An arginine projecting from a helix marks this site on a transcriptional regulator from Verrucomicrobiota. Around it lie charged and hydrophobic helical residues, and nearby runs a strand with backbone available for pairing. The binder is a 120-residue nanobody. All structures and effects described here come from computation, not from experiment.

Target sequence: MALTRDYKETVVARIQRDPKFARLFYAGAIEMLLEGDTAGGLSRLRDLVHAEITFKELARQTGLGEKTLHRMLHRKGNPTARNLGLIVKRIGEDLGITPRVEVGAAR

Starting nanobody: QVQLQESGGGLVQAGGSLRLSCAASGSISRFNMLDWDRQAPGKQRELVATITSGGMTAYADSVKGRFTISRDNAKNTVYLQMNSLKPEDTAVYYCNAYRIYWDGSSDDYWGQGTQVTVSS

In silico complex, binder last:
């Protein structure tokens, strides 16, 4: 089926066409990072950058190299807390929202 | 199919508080995201607050620090606590529930809205 690539590609396209899905995907990235699933969280942030900002524009805004940003958001990447915070903040600004996290008691 | 019904709107003086409720006809725990939006006369509908099934919340800059979204899954109800109300908050407030399915489709339910009027 000539649609195999198009059928499988769709996360970026879905983020672009559905603002509610985009917000949910953003929230999911943050939740993954807070739960220690770094690979999952970084992968979602990568998709959000592709869909909402572009790596070229993010590089311009942060002063970081485009290839460096790709490496940071690779599933095995290890961005600094500063750079991760900047990226998360920039995506939230593009979506027009500020996330709030409440810490609940375990147990 | 889920029905959403907002309540708690009304007339309030600037600086005052209101709590909006959104009652769902079914379980709200099934939704990935629950929102409050608002629409003032002559303006486009805008997001006010959102809460995910994981409990993360987010707010528009215009209401941050004054409004709090919450939910009670046992009562199938979403709340918007609105404090320090300003005349600019005057609008119809709408509840929204969003559910994504694993096949990529989604459901998007809206209430009919409740009027909030903030007098100077």

Numbering is sequential along each chain rather than by an antibody scheme, and substitutions are always in the binder. At the start, binder Asp35 forms a salt bridge with that arginine, target Arg23. CDR2 spans the target's helix at Ala27 to Glu31 and its strand at Ile97 to Arg100, while CDR3 reaches target Arg14, Asp18, Lys20 and Phe21. Each mutant is built from, and compared with, the best design so far, the incumbent.

Met56Val/Tyr101Leu is predicted to improve binding and becomes the incumbent. In CDR2, Met56 rested on target Ala27 and Ile30; the compact valine rests on Ala27 and Glu31. In CDR3, Tyr101 only grazed target Arg14, and leucine has no lasting contact. Binder Met33 gains target Leu24, while binder Ile100 leaves Arg14 and binder Asp108 loses its salt bridge to Lys20. Neither substitution can be credited alone.

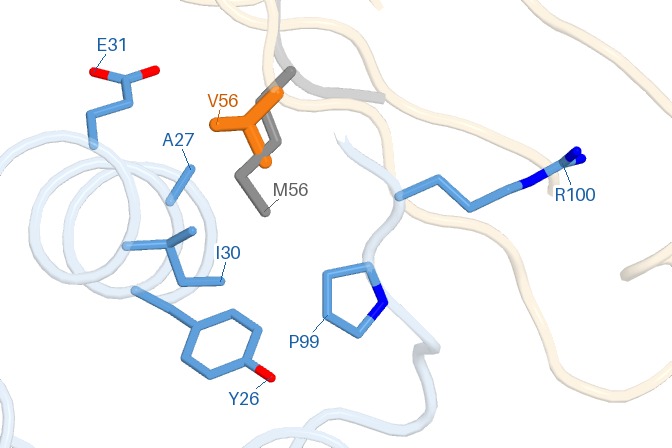
Met56Val near target Ala27, Ile30 and Glu31, with the old side chain gray, the new one orange and target residues blue. Dashes in these pictures mark polar contacts in a single prediction; only those that persist from model to model count as bonds in the text.

Val56Arg is predicted to diminish binding sharply, and no reliable pose emerges. Valine sits against target Ala27 and Glu31. Although arginine might pair with the glutamate, a long, charged side chain probably fits poorly so close to the helix.

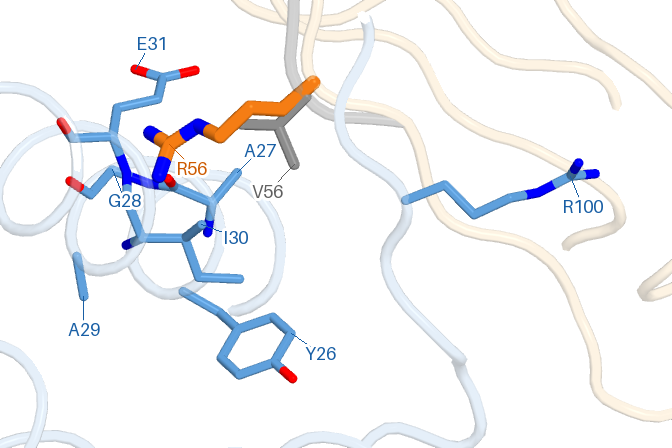
Val56Arg laid onto the earlier pose, beside target Ala27, Ile30 and Glu31.

With Asn32Tyr/Asp35Gln, predicted binding is greatly reduced and the binder's placement becomes uncertain. In CDR1, Asn32 touches target Leu24, and Asp35 now bridges to both target Lys20 and Arg23. Neutral glutamine cannot replace that charge pairing, though the bulky tyrosine may also contribute.

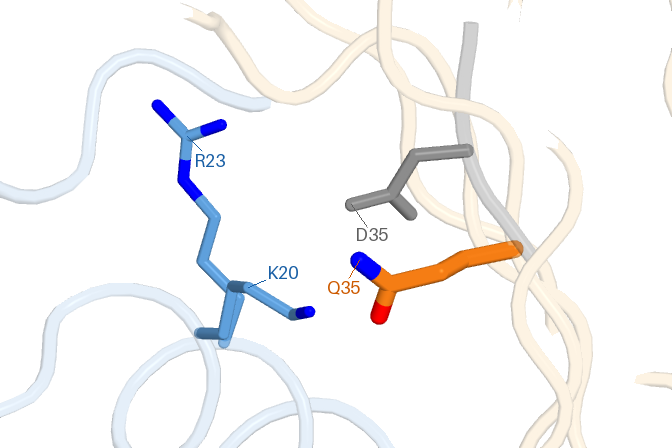
Asp35Gln with target Lys20 and Arg23.

Gly55Leu is predicted to bind more tightly and is carried forward. The CDR2 glycine merely brushed target Glu31 and Glu102. Leu55 hydrogen-bonds through its backbone to Glu31 and to the backbone of Glu102, while binder Val56 gains packing on target Ile30 and a backbone hydrogen bond to Glu31. Since the new bonds use main-chain atoms, leucine may help by settling the loop's shape.

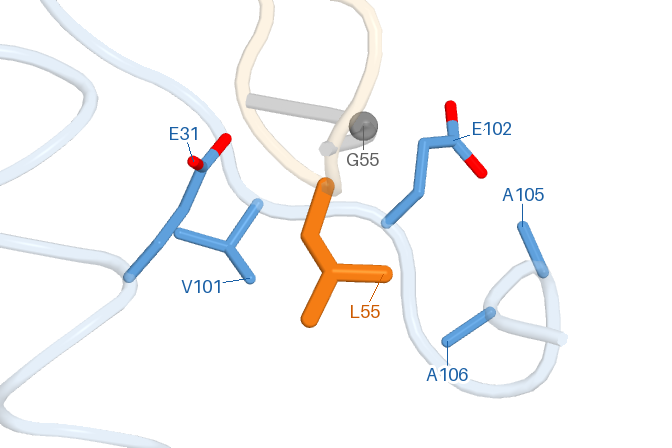
Gly55Leu with target Glu31, Val101 and Glu102.

Leu55Gly/Val56Gln is predicted to impair binding severely, leaving no dependable pose. It replaces the residues that hydrogen-bond to target Glu31 and Glu102 and cover Ala27 and Ile30. Gly55 was tolerated earlier alongside valine, so glutamine is the likelier cause. Position 56 seems to prefer nonpolar side chains, accepting methionine and valine but not glutamine or arginine.

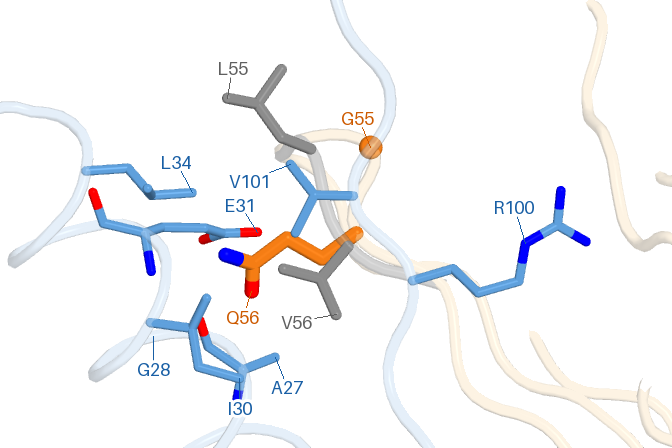
Leu55Gly/Val56Gln laid onto the earlier pose, near target Ala27, Ile30 and Glu31.

Thr52Asp/Tyr98His is predicted to bind far more weakly, with no convincing pose. Thr52 in CDR2 hydrogen-bonds to target Glu31, which an aspartate would probably repel. Tyr98 in CDR3 hydrogen-bonds to target Asp18 and lies against Lys20 and Phe21, a span histidine may be too short to cover. Either change could be responsible.

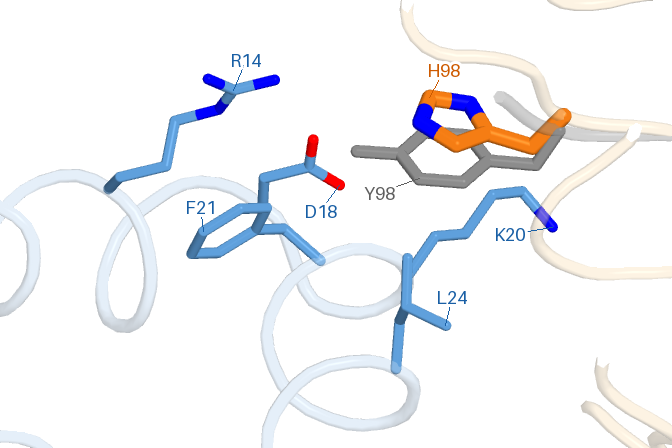
Tyr98His laid onto the earlier pose, among target Asp18, Lys20 and Phe21.

Predicted binding falls steeply with Asn32Arg/Tyr98Phe, and the complex cannot be modelled with confidence. Phenylalanine keeps the ring but lacks the hydroxyl for bonding to target Asp18. Arginine puts a charge where Asn32 meets the hydrophobic target Leu24. Their separate costs are unknown.

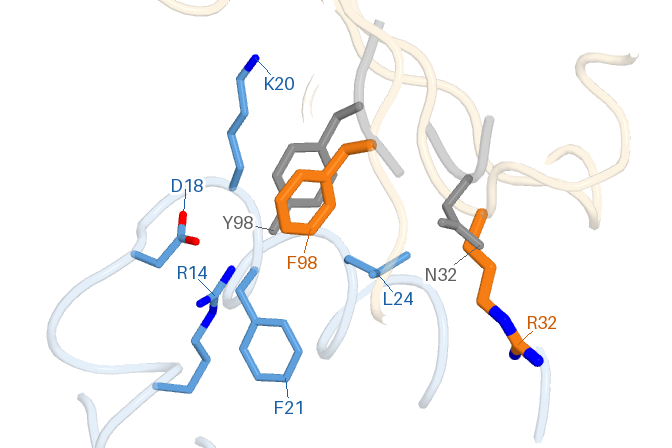
Asn32Arg/Tyr98Phe with target Asp18, Lys20, Phe21 and Leu24.

Thr57Ser/Tyr59Met is predicted to boost binding, making it the new incumbent. Both CDR2 positions keep their backbone pairing with the target strand, 57 with Arg100 and 59 with Thr98, although the tyrosine's packing on Arg100 is lost. Framework Asp61 gains a backbone hydrogen bond to target Gly96 and packs against Ile97. The slimmer side chains may together let the pairing extend along the strand.

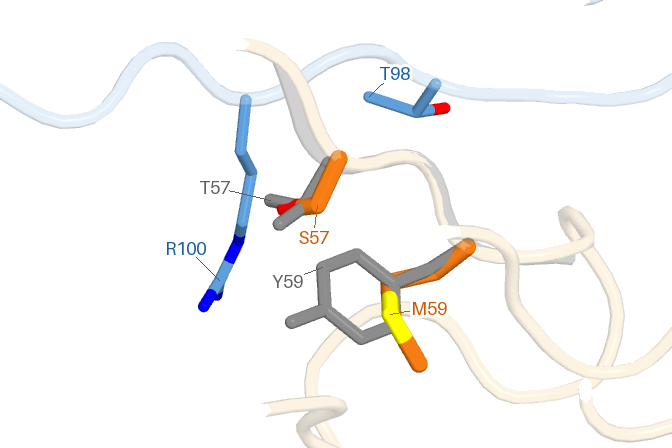
Thr57Ser/Tyr59Met with target Thr98 and Arg100.

Met59Asp leaves predicted binding essentially unchanged, so Met59 stays. Aspartate keeps the backbone bond to target Thr98 and adds a salt bridge to target Arg100. Binder Ile100 picks up target Leu24, while binder Asp61 loses its packing on Ile97. The new ion pair may barely repay the cost of shedding water.

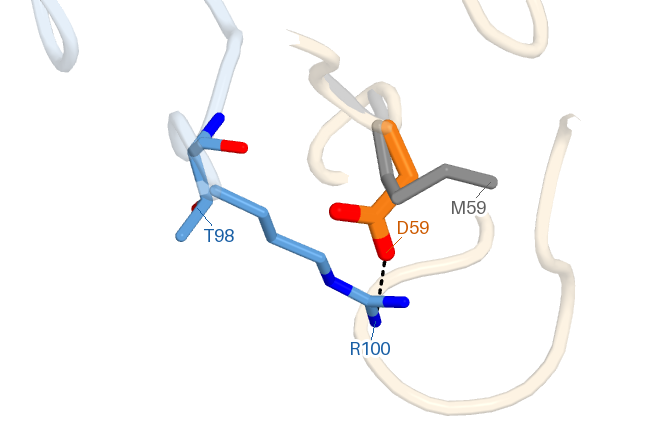
Met59Asp with target Thr98 and Arg100.

Ser53Thr/Gly54Phe is predicted to diminish binding greatly, and no trustworthy pose is found. These CDR2 residues hardly meet the target: Ser53 skims target Arg107, and Gly54 skims Glu31 and Arg107. Such light contacts do not explain the loss; the larger side chains may distort or crowd the loop.

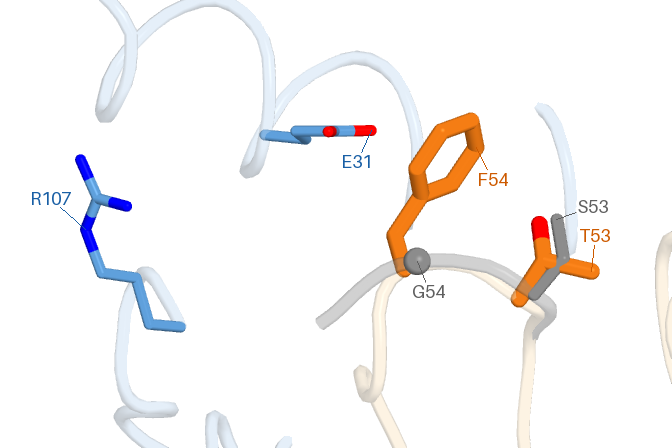
Ser53Thr/Gly54Phe near target Glu31 and Arg107.

Gly54Asp is predicted to bind much more weakly, its pose unresolved. Aspartate could be repelled by target Glu31, though Arg107 is also close. An inference that fits both aspartate and phenylalanine is that this position needs glycine's small size or backbone freedom.

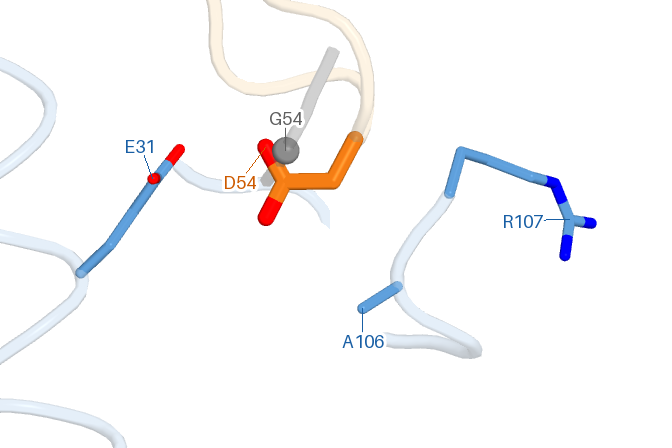
Gly54Asp laid onto the earlier pose, near target Glu31, Ala106 and Arg107.

For Tyr98Arg, predicted binding is heavily reduced, without a credible pose. Arginine could in principle pair with target Asp18, but it removes the ring lying on Lys20 and Phe21 and brings positive charge near that lysine. Made alone, this substitution shows that the modelled interface is sensitive to binder position 98.

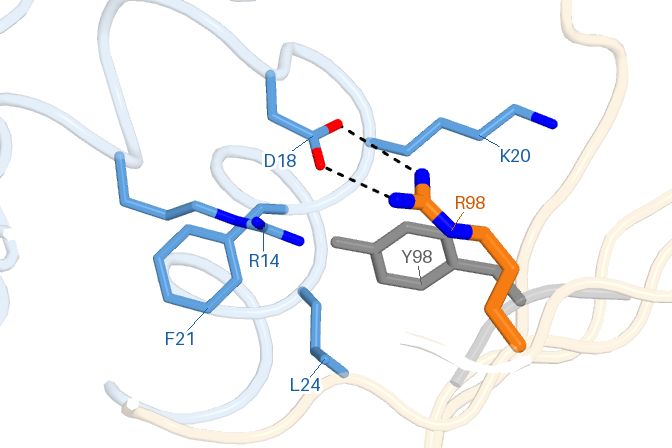
Tyr98Arg among target Arg14, Asp18, Lys20 and Phe21.

Thr52Ala/Asn96Val is predicted to impair binding markedly, and the binder finds no well-defined position. Thr52 hydrogen-bonds to target Glu31, and Asn96 in CDR3 to target Lys20. Neither nonpolar side chain can do so, which may leave these charges poorly satisfied, but the two effects cannot be separated.

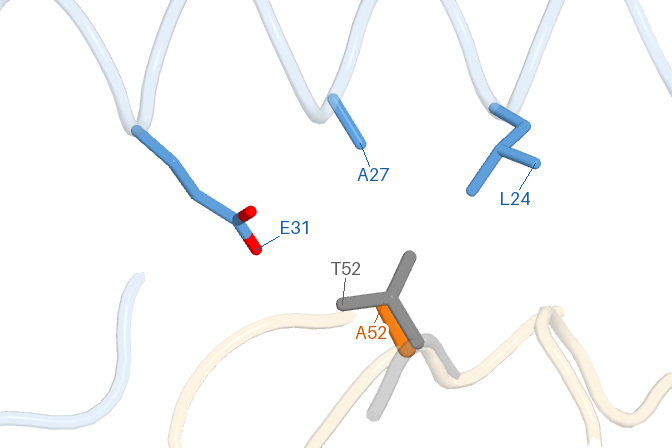
Thr52Ala laid onto the earlier pose, near target Leu24, Ala27 and Glu31.

Asp35Leu is predicted to bind far more weakly and yields no reliable complex. A hydrocarbon side chain replaces the carboxylate that pairs with target Lys20 and Arg23. This single substitution, consistent with the earlier glutamine mutant, suggests that the negative charge anchors the interface.

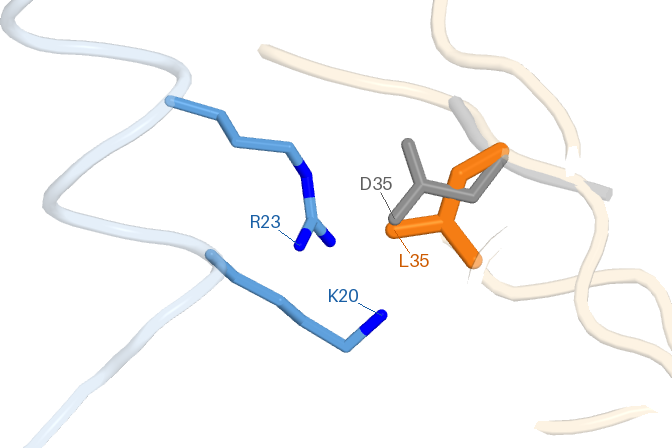
Asp35Leu laid onto the earlier pose, with target Lys20 and Arg23.

Tyr98Trp/Ser105Thr brings a large drop in predicted binding and an uncertain pose. Ser105 in CDR3 has only a glancing contact with target Arg14, so tryptophan is the more plausible cause, though it is not isolated. Tyrosine's ring size and terminal hydroxyl may match target Asp18, Lys20 and Phe21 in a way histidine, phenylalanine, arginine and tryptophan do not.

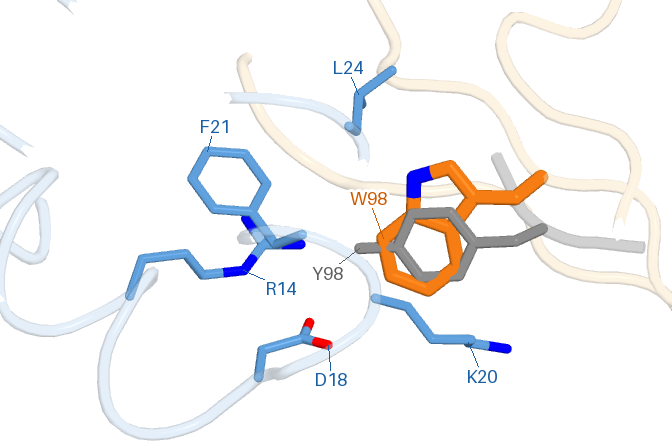
Tyr98Trp among target Asp18, Lys20 and Phe21.

Ala58Leu is predicted to improve binding and takes over as the incumbent. This CDR2 alanine touched only target Ile97. Leucine reaches Arg23, Tyr26 and Ala27 on the helix as well as Ile97 and Pro99 on the strand, apparently filling a largely hydrophobic pocket between them. Binder Met59 also gains packing on target Arg100, and framework Lys64 a hydrogen bond to target Thr98.

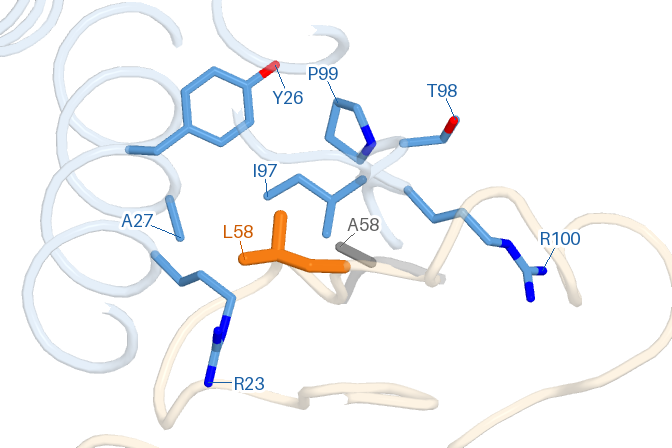
Ala58Leu among target Arg23, Tyr26, Ala27, Ile97 and Pro99.

Ser57Thr/Leu58Val is predicted to diminish binding substantially and is not kept. Thr57 retains the backbone bond to target Arg100, but Val58 reaches only target Ile97. Binder Lys64 loses its hydrogen bond to target Thr98, while binder Thr50 gains one to Arg23. Threonine was tolerated at 57 earlier, so the vacated pocket is the likelier explanation, although the pair does not prove it.

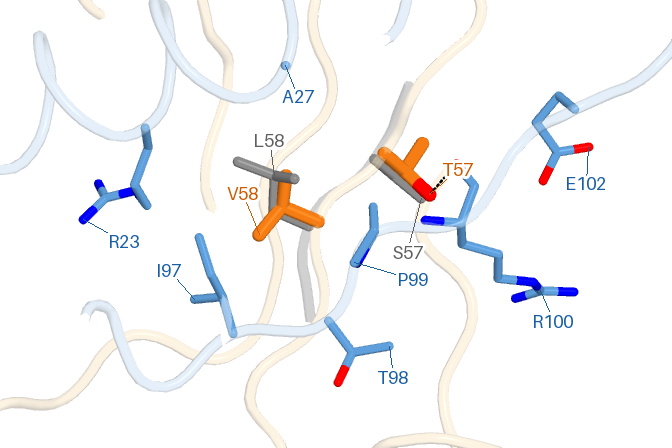
Ser57Thr/Leu58Val with target Arg23, Ala27, Ile97, Pro99 and Arg100.

The best design overall carries Gly55Leu/Met56Val/Thr57Ser/Ala58Leu/Tyr59Met/Tyr101Leu. It is predicted to bind far more tightly than the starting nanobody, with a confidently modelled interface.

Final nanobody: QVQLQESGGGLVQAGGSLRLSCAASGSISRFNMLDWDRQAPGKQRELVATITSGLVSLMADSVKGRFTISRDNAKNTVYLQMNSLKPEDTAVYYCNAYRILWDGSSDDYWGQGTQVTVSS

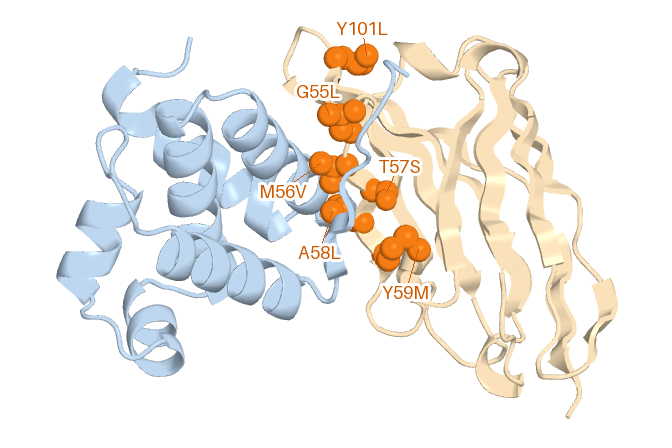
The final complex, with the target pale blue, the binder pale orange and side chains that differ from the start as orange spheres.

Against this target, the predictions favor an aspartate at binder position 35 to meet target Lys20 and Arg23, and a tyrosine at 98 to join target Asp18 and Lys20. In CDR2 they favor leucine at 58 to fill the pocket between helix and strand, a nonpolar residue such as valine at 56 over target Ala27 and Ile30, leucine at 55 and glycine at 54. Binder positions 57, 59 and 61 pair with the target's backbone, and 59 accepts varied side chains. Binder Asn32, Thr52 and Asn96 look worth keeping, though they were changed only in pairs. The predictions disfavor neutralizing 35, replacing the tyrosine at 98, adding a side chain at 54, shortening 58, or placing a long polar residue at 56.